Researcher: The target is a 5'-nucleotidase from Lachnospiraceae: MKQKHILFDLDGTIVRSDPGITRGVQKSLEQFGIYEEPENLKKFVGPPLVESYTKLYGLSLLQYEKALEIFHEYYRSTGIFECELYEGIEEMLKVLSVEYRLYIATSKPEKEARRVIEHFGLDKYFTFIGGSDGDFNTKRSTKAAVIEYVLKSNNIEDKTAAIMVGDKVHDIVGANTVGLKSIGILYGYGSMEEFDKANYIVRTVDDLREMFIC

The starting minibinder is: MTRKEAVKIVKEIASEAERLENIDFKGISLKELIKKVRKTIKKLSKFGYDMEHQDYKDFLEYILERLEAIERQ

Structure prediction before any mutation:
């Protein structure tokens, strides 16, 4: 590949985050005497939470507000670390870090993203871990804003030297907005329809690695 | 807006919306609530893909859709 800088999304690209989400939902439903196994809650991963809670359990607006508070408290304290690496990720990062500079560009708050990367011992592979500014403030909350922040913080002025890798449409749109090429990955949470504007689409971590070593 | 401020506003909106739905009321307060919801969504739409922030935006959009259905009756 011509690019020497590879920016990765975190959730759905490096880590699968559904265990923390399903356990957070489980904890919130217990407030209402509803006891579900996490495997029965995988359908909550992807759709808006409000649609899933109201459709499946008929919660009132105030009940959902309470459920959401419990879910967020669990996720901030515990669920954020209840994630797994996709198979082959550490091997890919190790191989690619020899020839390429690697970065995280995530909408997740930057402190939380760093905690996740450090939890897996992956911080040594990344030149920079960029995330949102962690509040409902405006400066660094969109994917495009985070990508610009990563580029600026690392003095990457030639946008043709960088490429964005992500699993959702906002990764592709964010890259396009900034002027980077993009790779849509199918092994995460997004679908083929989201990658209409991506420059490349790959199905597996192994295929992603092969793009850069061949 | 801070996370605490957003939670407080969303909680107030949910309480007011639930009250209006149960009473099946139309009027000036319904229009004012819809305006408050739209203004809050606009403020939250300046933020990115932080999961907590998006969950509150999705909730407000859900509430807005239900309130607009009442208004059209």
């Amino acid at each position: 590949m011509k690019q020497k800088h590879i920016l990765f999304d975190l959730d759905g690209t490096i880590v699968r985050s559904d265990p923390g989400i399903t356990r957070g939902v489980q904890k919130s439903l217990e407030q209402f005497g509803i006891y579900e196994e996490p495997e029965n809650l995988k359908k909550f991963v992807g759709p808006p939470l409000v649609e899933s809670y109201t459709k499946l359990y008929g919660l009132s607006l105030l009940q959902y507000e309470k459920a959401l508070e419990i879910f967020h408290e669990y996720y901030r304290s515990t669920g954020i670390f209840e994630c797994e690496l996709y198979e082959g990720i550490e091997e890919m990062l190790k191989v690619l870090s020899v020839e390429y500079r690697l970065y995280i560009a995530t909408s997740k708050p930057e402190k939380e993203a760093r905690r996740v990367i450090e939890h897996f011992g992956l911080d040594k592979y990344f030149t920079f871990i960029g995330g949102s500014d962690g509040d409902f403030n405006t400066k660094r909350s969109t994917k495009a804003a985070v990508i610009e922040y990563v580029l600026k913080s690392n003095n990457i002025e030639d946008k043709t030297a960088a490429i964005m890798v992500g699993d959702k449409v906002h990764d592709i749109v964010g890259a396009n907005t900034v002027g980077l090429k993009s790779i849509g990955i199918l092994y995460g949470y997004g679908s083929m329809e989201e990658f209409d504007k991506a420059n490349y689409i790959v199905r597996t971590v192994d295929d992603l690695r092969e793009m850069f070593i061949c | 807006m801070t996370r605490k401020e957003a939670v407080k506003i969303v909680k107030e909106i949910a309480s007011e919306a639930e009250r209006l739905e149960n009473i099946d009321f139309k009027g000036i307060s319904l229009k004012e609530l819809i305006k408050k919801v739209r203004k809050t969504i606009k403020k939250l739409s300046k933020f990115g893909y932080d999961m907590e922030h998006q969950d509150y935006k999705d909730f407000l959009e859900y509430i807005l859709e239900r309130l607009e259905a009442i208004e059209r009756q």

Modeller: Every structure and binding outcome here is a computed prediction, not a measurement.

Researcher: Is the binder mutant E21→A/Y49→H predicted to weaken binding?

Modeller: No, predicted binding looks unaffected. In the binder's loop, Y49 rests against target H170, while H49 lies against target T142 instead. Binder E21 only grazes target L61, so alanine has little to give up. The starting design remains the parent, the best so far, on which the next mutant is built.

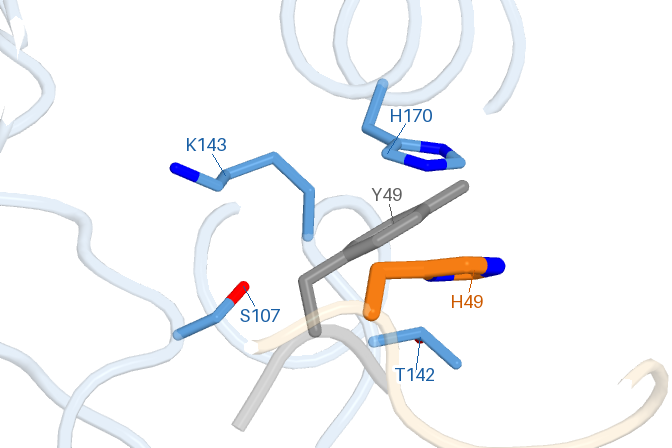
Y49→H, with the old side chain gray, the new one orange, and target S107, T142, K143 and H170 blue. Here and below, any dashes link polar atoms that lie close in one sampled model; the description keeps to bonds found in a majority of the models.

Researcher: True or false: Y49→M/H53→V would boost the modelled affinity.

Modeller: True, modelled affinity goes up, and this becomes the parent. Binder M49 leaves target H170 to lie among S107, S141, T142, K143 and V146, making a backbone hydrogen bond with S141. In helix 3, V53 keeps the histidine's contact with target F136, and binder R3 gains a salt bridge to target D135. Flexible methionine may fit those loops better, and nonpolar valine may suit the phenyl ring, but their contributions cannot be separated.

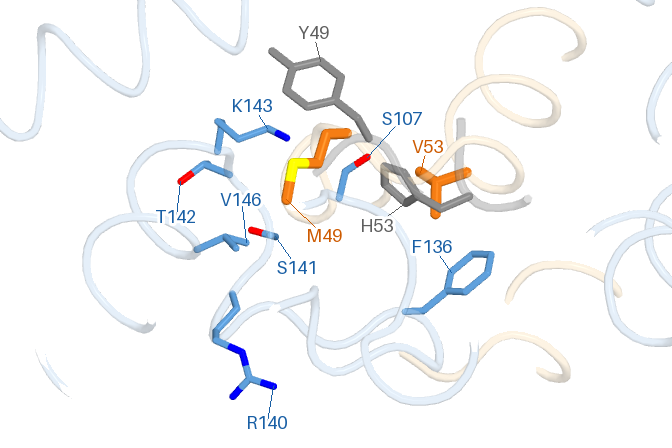
Y49→M/H53→V beside target S107, F136, S141, T142, K143 and V146.

Researcher: True or false: E18→R/F47→Q makes for a weaker predicted binder.

Modeller: True, it is predicted to be weaker. In helix 1, E18 hydrogen-bonds to target S60 and the backbone of L61 and L62. Arginine cannot accept such bonds, and forms a salt bridge with target E65 instead. In helix 2, Q47 gives up the phenylalanine's hold on target F136, N137 and T138. The binder also shifts position, and either swap could be responsible.

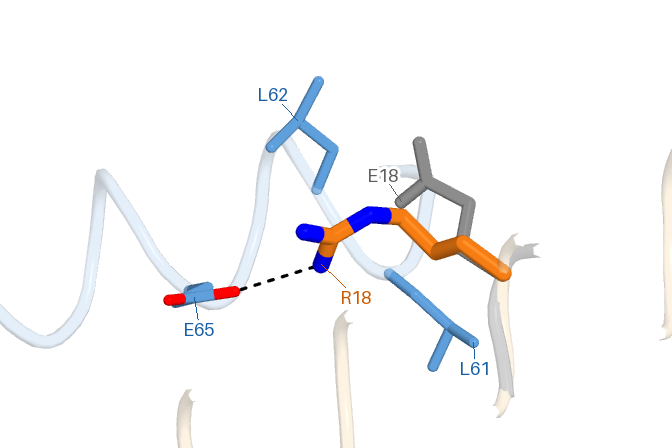
E18→R near target L61, L62 and E65, with the old binder laid onto the new pose.

Researcher: Does R3→Q/A6→L weaken computed binding?

Modeller: No, computed binding is about the same, and the parent stays. Both helix 1 positions still touch target F136. Glutamine loses the salt bridge to target D135 but also removes a positive charge near target R76, so those effects may offset each other.

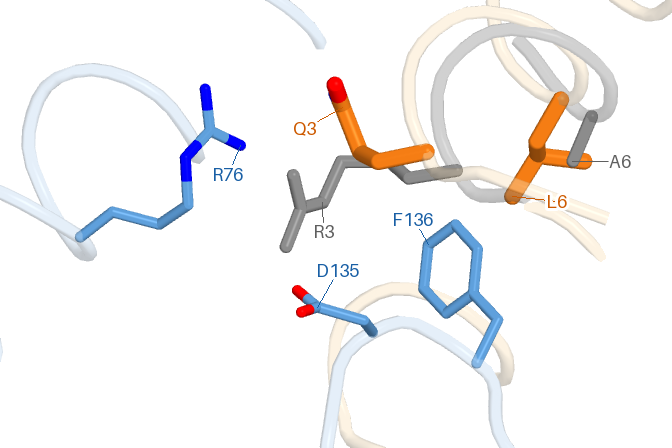
R3→Q/A6→L with target R76, D135 and F136.

Researcher: True or false: E21→A/I63→L would raise the predicted affinity.

Modeller: False; predicted affinity goes down. In helix 3, L63 touches target L61 just as isoleucine does, and position 21 stays marginal, yet the binder moves and its R3 loses the bridge to target D135. Since E21→A also appears in a neutral mutant, leucine's different branching is the likelier cause, though that is an inference.

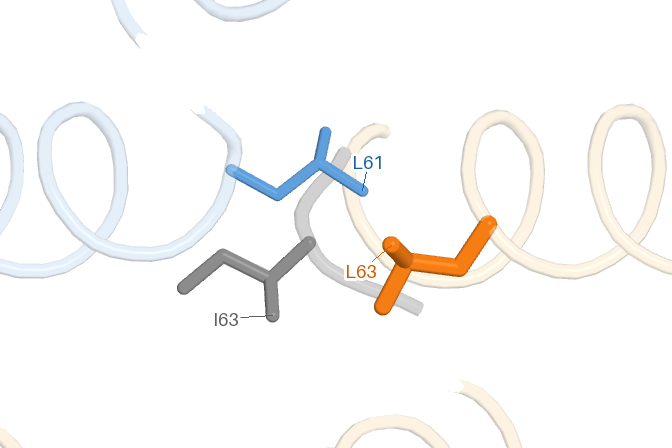
I63→L beside target L61, with the old binder laid onto the new pose.

Researcher: True or false: D50→S/D58→Q makes the binder weaker in the predictions.

Modeller: False, it is predicted to bind more strongly, and it becomes the parent. The binder's loop residue D50 has no stable partner, whereas S50 hydrogen-bonds to target D135. In helix 3, Q58 keeps the aspartate's contact with target P48. Replacing a negative charge with a hydroxyl near an acidic residue plausibly helps, although neither swap is seen alone.

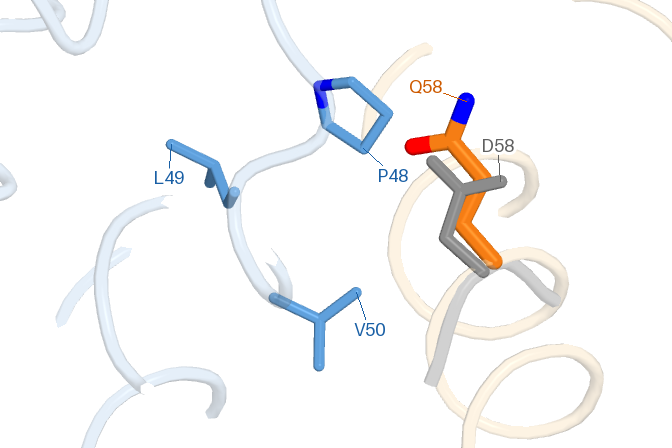
D58→Q with target P48, L49 and V50.

Researcher: Is A14→P/F47→N expected to weaken binding?

Modeller: Yes, expected binding falls sharply. The mutant cannot be placed reliably on the target, so its contacts are unknown. In the parent, A14 sits against target L61, and F47 against target F136, N137 and T138. Proline lacks the backbone NH that a helix needs and may distort helix 1, while polar asparagine may be a poor neighbour for F136.

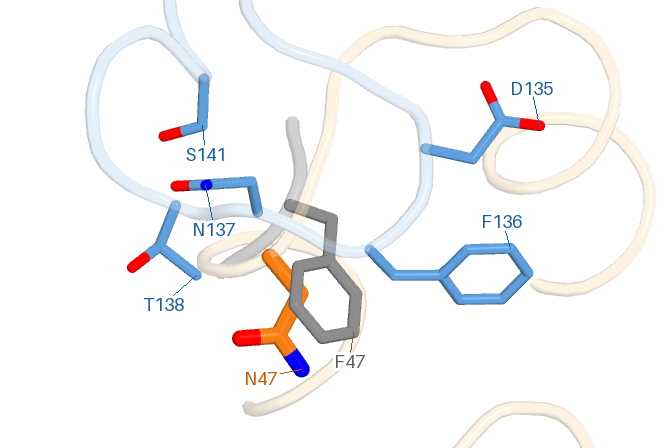
F47→N with target D135, F136, N137, T138 and S141.

Researcher: True or false: E32→D/F47→A would boost the computed affinity.

Modeller: True, computed affinity rises, making this the parent. Binder A47 still touches target F136, and its backbone now hydrogen-bonds to the backbone of target N137 and T138. A small side chain may let the two main chains approach. Binder position 32, also in helix 2, makes no lasting contact either way, so the contacts point to alanine without proving it.

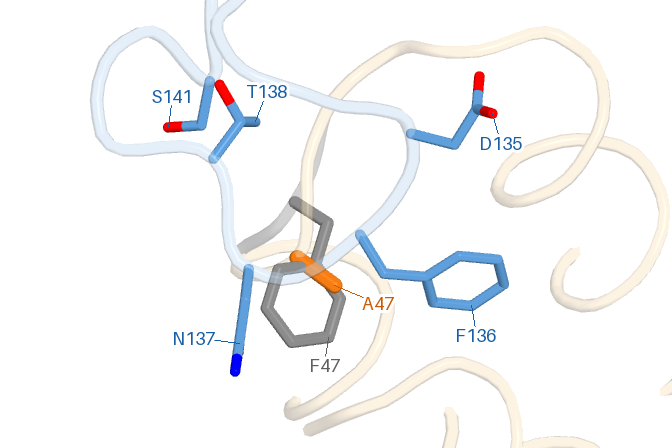
F47→A with target D135, F136, N137, T138 and S141.

Researcher: True or false: A17→M/R66→Q gives a weaker binder as modelled.

Modeller: True, modelled binding becomes much weaker. In helix 1, M17 presses on target L61, which alanine only brushes, while in helix 3, Q66 loses the arginine's faint contact with that leucine. These local changes hardly explain so large a drop, but elsewhere binder A47 loses its backbone bonds to target N137 and T138.

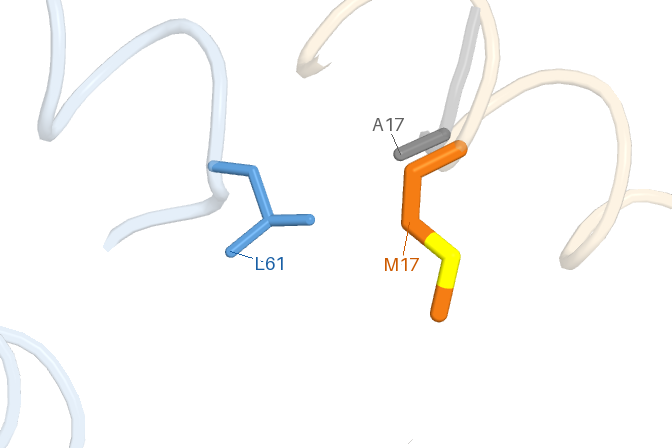
A17→M beside target L61.

Researcher: Does V53→I/Q54→M weaken predicted binding?

Modeller: Yes, predicted binding weakens. Binder I53 meets target F136 as valine does, and its helix 3 neighbour at 54 has no consistent contact before or after. Binder Y62 even gains a hydrogen bond to target T54, so the contacts leave this result unexplained.

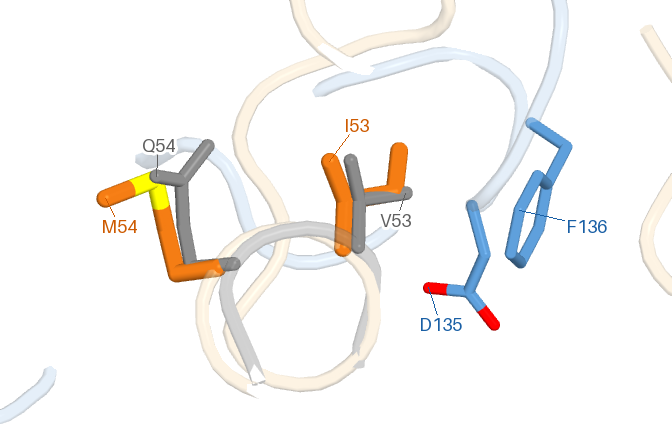
V53→I/Q54→M with target D135 and F136.

Researcher: True or false: E18→R/G48→D would improve the expected affinity.

Modeller: False; expected affinity drops a long way. Binder R18 again trades the hydrogen bonds to target S60, L61 and L62 for a salt bridge with E65. Those backbone groups begin a target helix, where a negative side chain is generally welcome. In the binder's loop, D48 only skims the target, as glycine does, but may restrict the turn. Binder A6 also loses contact with target F136.

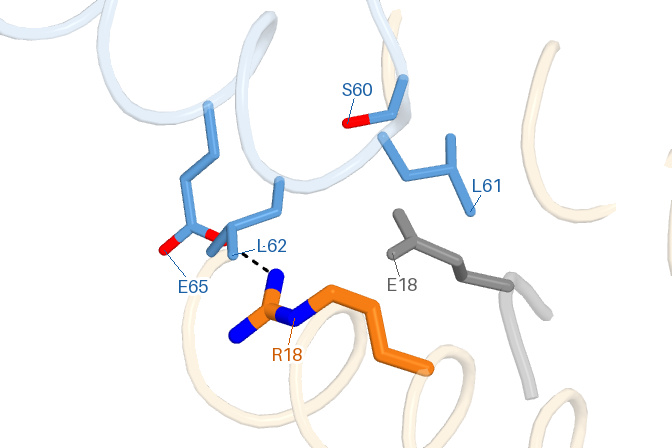
E18→R with target S60, L61, L62 and E65.

Researcher: True or false: S15→A/M51→S makes it a weaker binder by prediction.

Modeller: True, it is predicted to be far weaker. In helix 3, M51 nestles against the rings of target F71, H72 and Y75, whereas serine scarcely reaches H72. In helix 1, A15 retains little of the serine's contact with target L62. Uncovering the aromatic patch seems the larger cost, though both swaps remove packing.

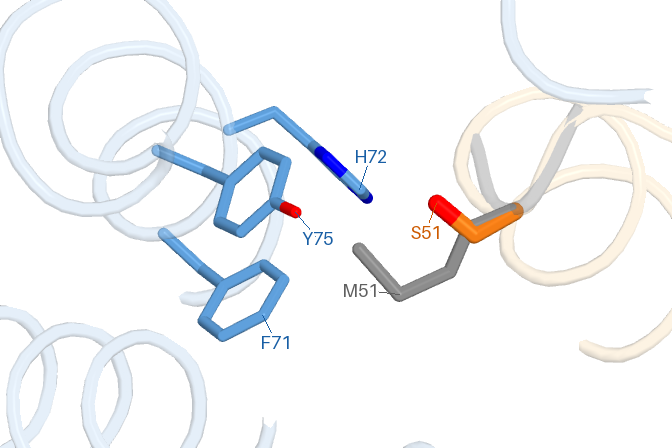
M51→S with target F71, H72 and Y75.

Researcher: Does A17→G/E52→W weaken modelled binding?

Modeller: Yes, modelled binding weakens greatly. In helix 3, W52 still lies against target H72 and F136 but loses the glutamate's salt bridge to target R76. Binder G17 grazes target L61 as alanine does, yet glycine may loosen helix 1. The backbone bonds from binder A47 also disappear, and either swap could contribute.

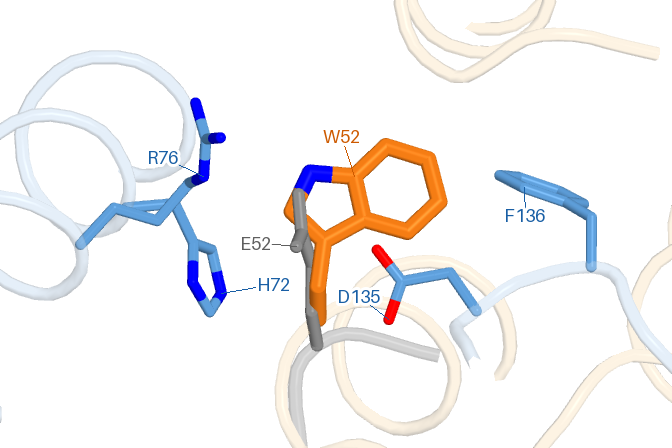
E52→W with target H72, R76, D135 and F136.

Researcher: True or false: G48→L/D55→W would boost the predicted affinity.

Modeller: False; predicted affinity falls steeply, and no trustworthy arrangement of the complex emerges. In the parent's helix 3, D55 hydrogen-bonds to target H72 and fits against target L49 and L68. Tryptophan may be too large for that space, and leucine may hinder a loop shape that G48 allows.

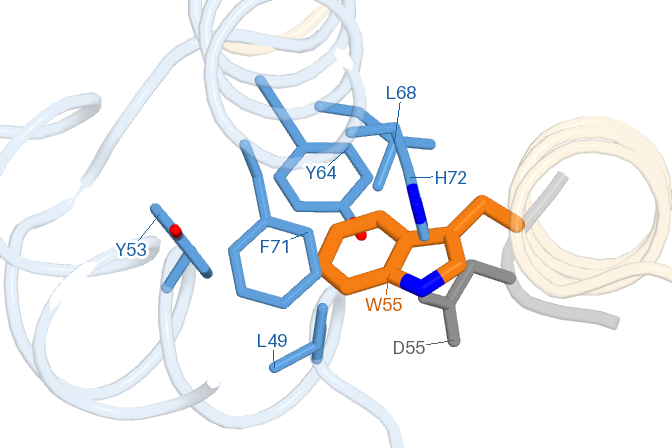
D55→W near target L49, Y64, L68 and H72, with the mutant laid onto the parent's pose.

Researcher: True or false: V7→A/Q58→R leaves computed binding weaker.

Modeller: True, computed binding is weaker. In helix 1, A7 no longer reaches target E69 as valine does. Binder R58 keeps the contact with target P48 but finds no salt bridge for its charge. The lost packing may matter, as may the loss of binder A47's backbone bond to target T138.

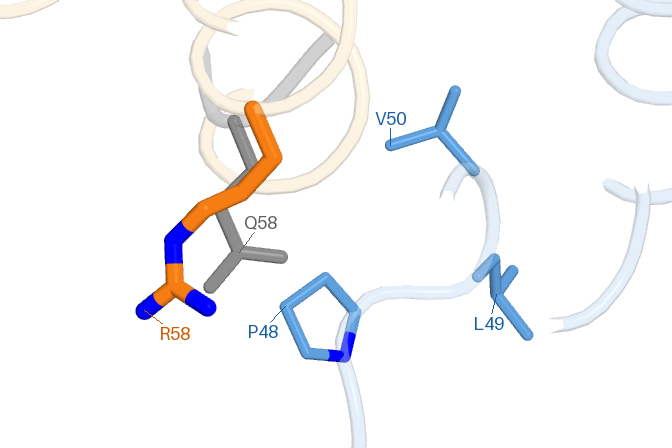
Q58→R with target P48, L49 and V50.

Researcher: Is R3→K/E18→Q predicted to weaken binding?

Modeller: Yes, the predicted loss is large. Binder K3 stays near the positive target R76 but lacks the arginine's compensating bridge to target D135. Binder Q18 keeps the hydrogen bonds to target S60 and the L61 and L62 backbone, though it loses packing against L61. Those bonds may be less favorable without a charge, but the two swaps cannot be disentangled.

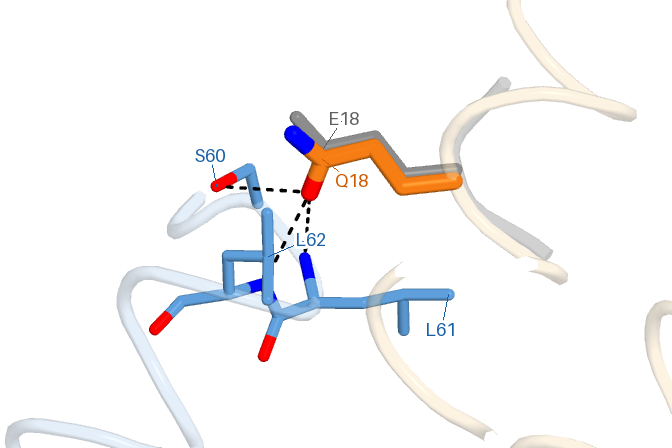
E18→Q with target S60, L61 and L62.

Researcher: Which design comes out best overall?

Modeller: The one carrying E32→D/F47→A/Y49→M/D50→S/H53→V/D58→Q. It is predicted to bind far better than the start, with a confidently modelled interface. Its sequence is: MTRKEAVKIVKEIASEAERLENIDFKGISLKDLIKKVRKTIKKLSKAGMSMEVQDYKQFLEYILERLEAIERQ

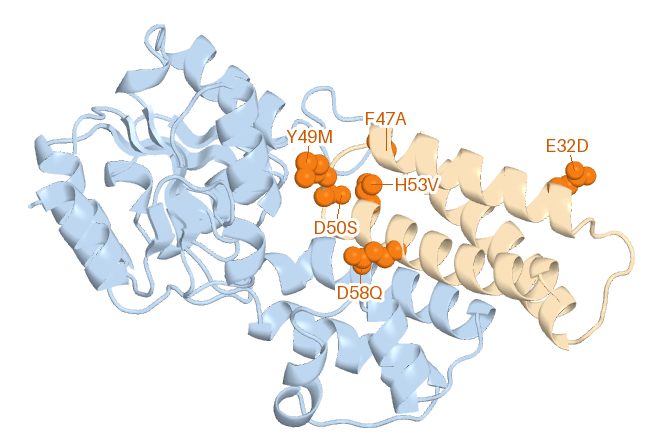
The final complex, with the target pale blue, the binder pale orange, and side chains that differ from the start as orange spheres.

Researcher: What does this target want from a binder?

Modeller: The predictions favor nonpolar cover for its helical face. Binder A14, F59, Y62 and I63 gather around target L61, and the long M51 covers target F71, H72 and Y75. Charged side chains complete that surface: binder E18 caps the target helix at S60 to L62, K11 pairs with target E69, E52 pairs with target R76, and D55 hydrogen-bonds to target H72.

At the target loop around F136, they favor compact binder residues: alanine at 47 with its backbone bonds, serine at 50 beside target D135, and valine at 53 against the ring. Binder R3 bridges to D135, and the flexible M49 ends up against target S141, T142 and H170.

They disfavor mutants that remove the negative charge at binder 18, 52 or 55, shorten M51 or V7, replace G48, put an amide at 47, or bring proline or glycine into helix 1. Even mutants with modest changes at 17, 53 or 63 fare worse. Because the swaps come in pairs, each preference for a single position remains an inference.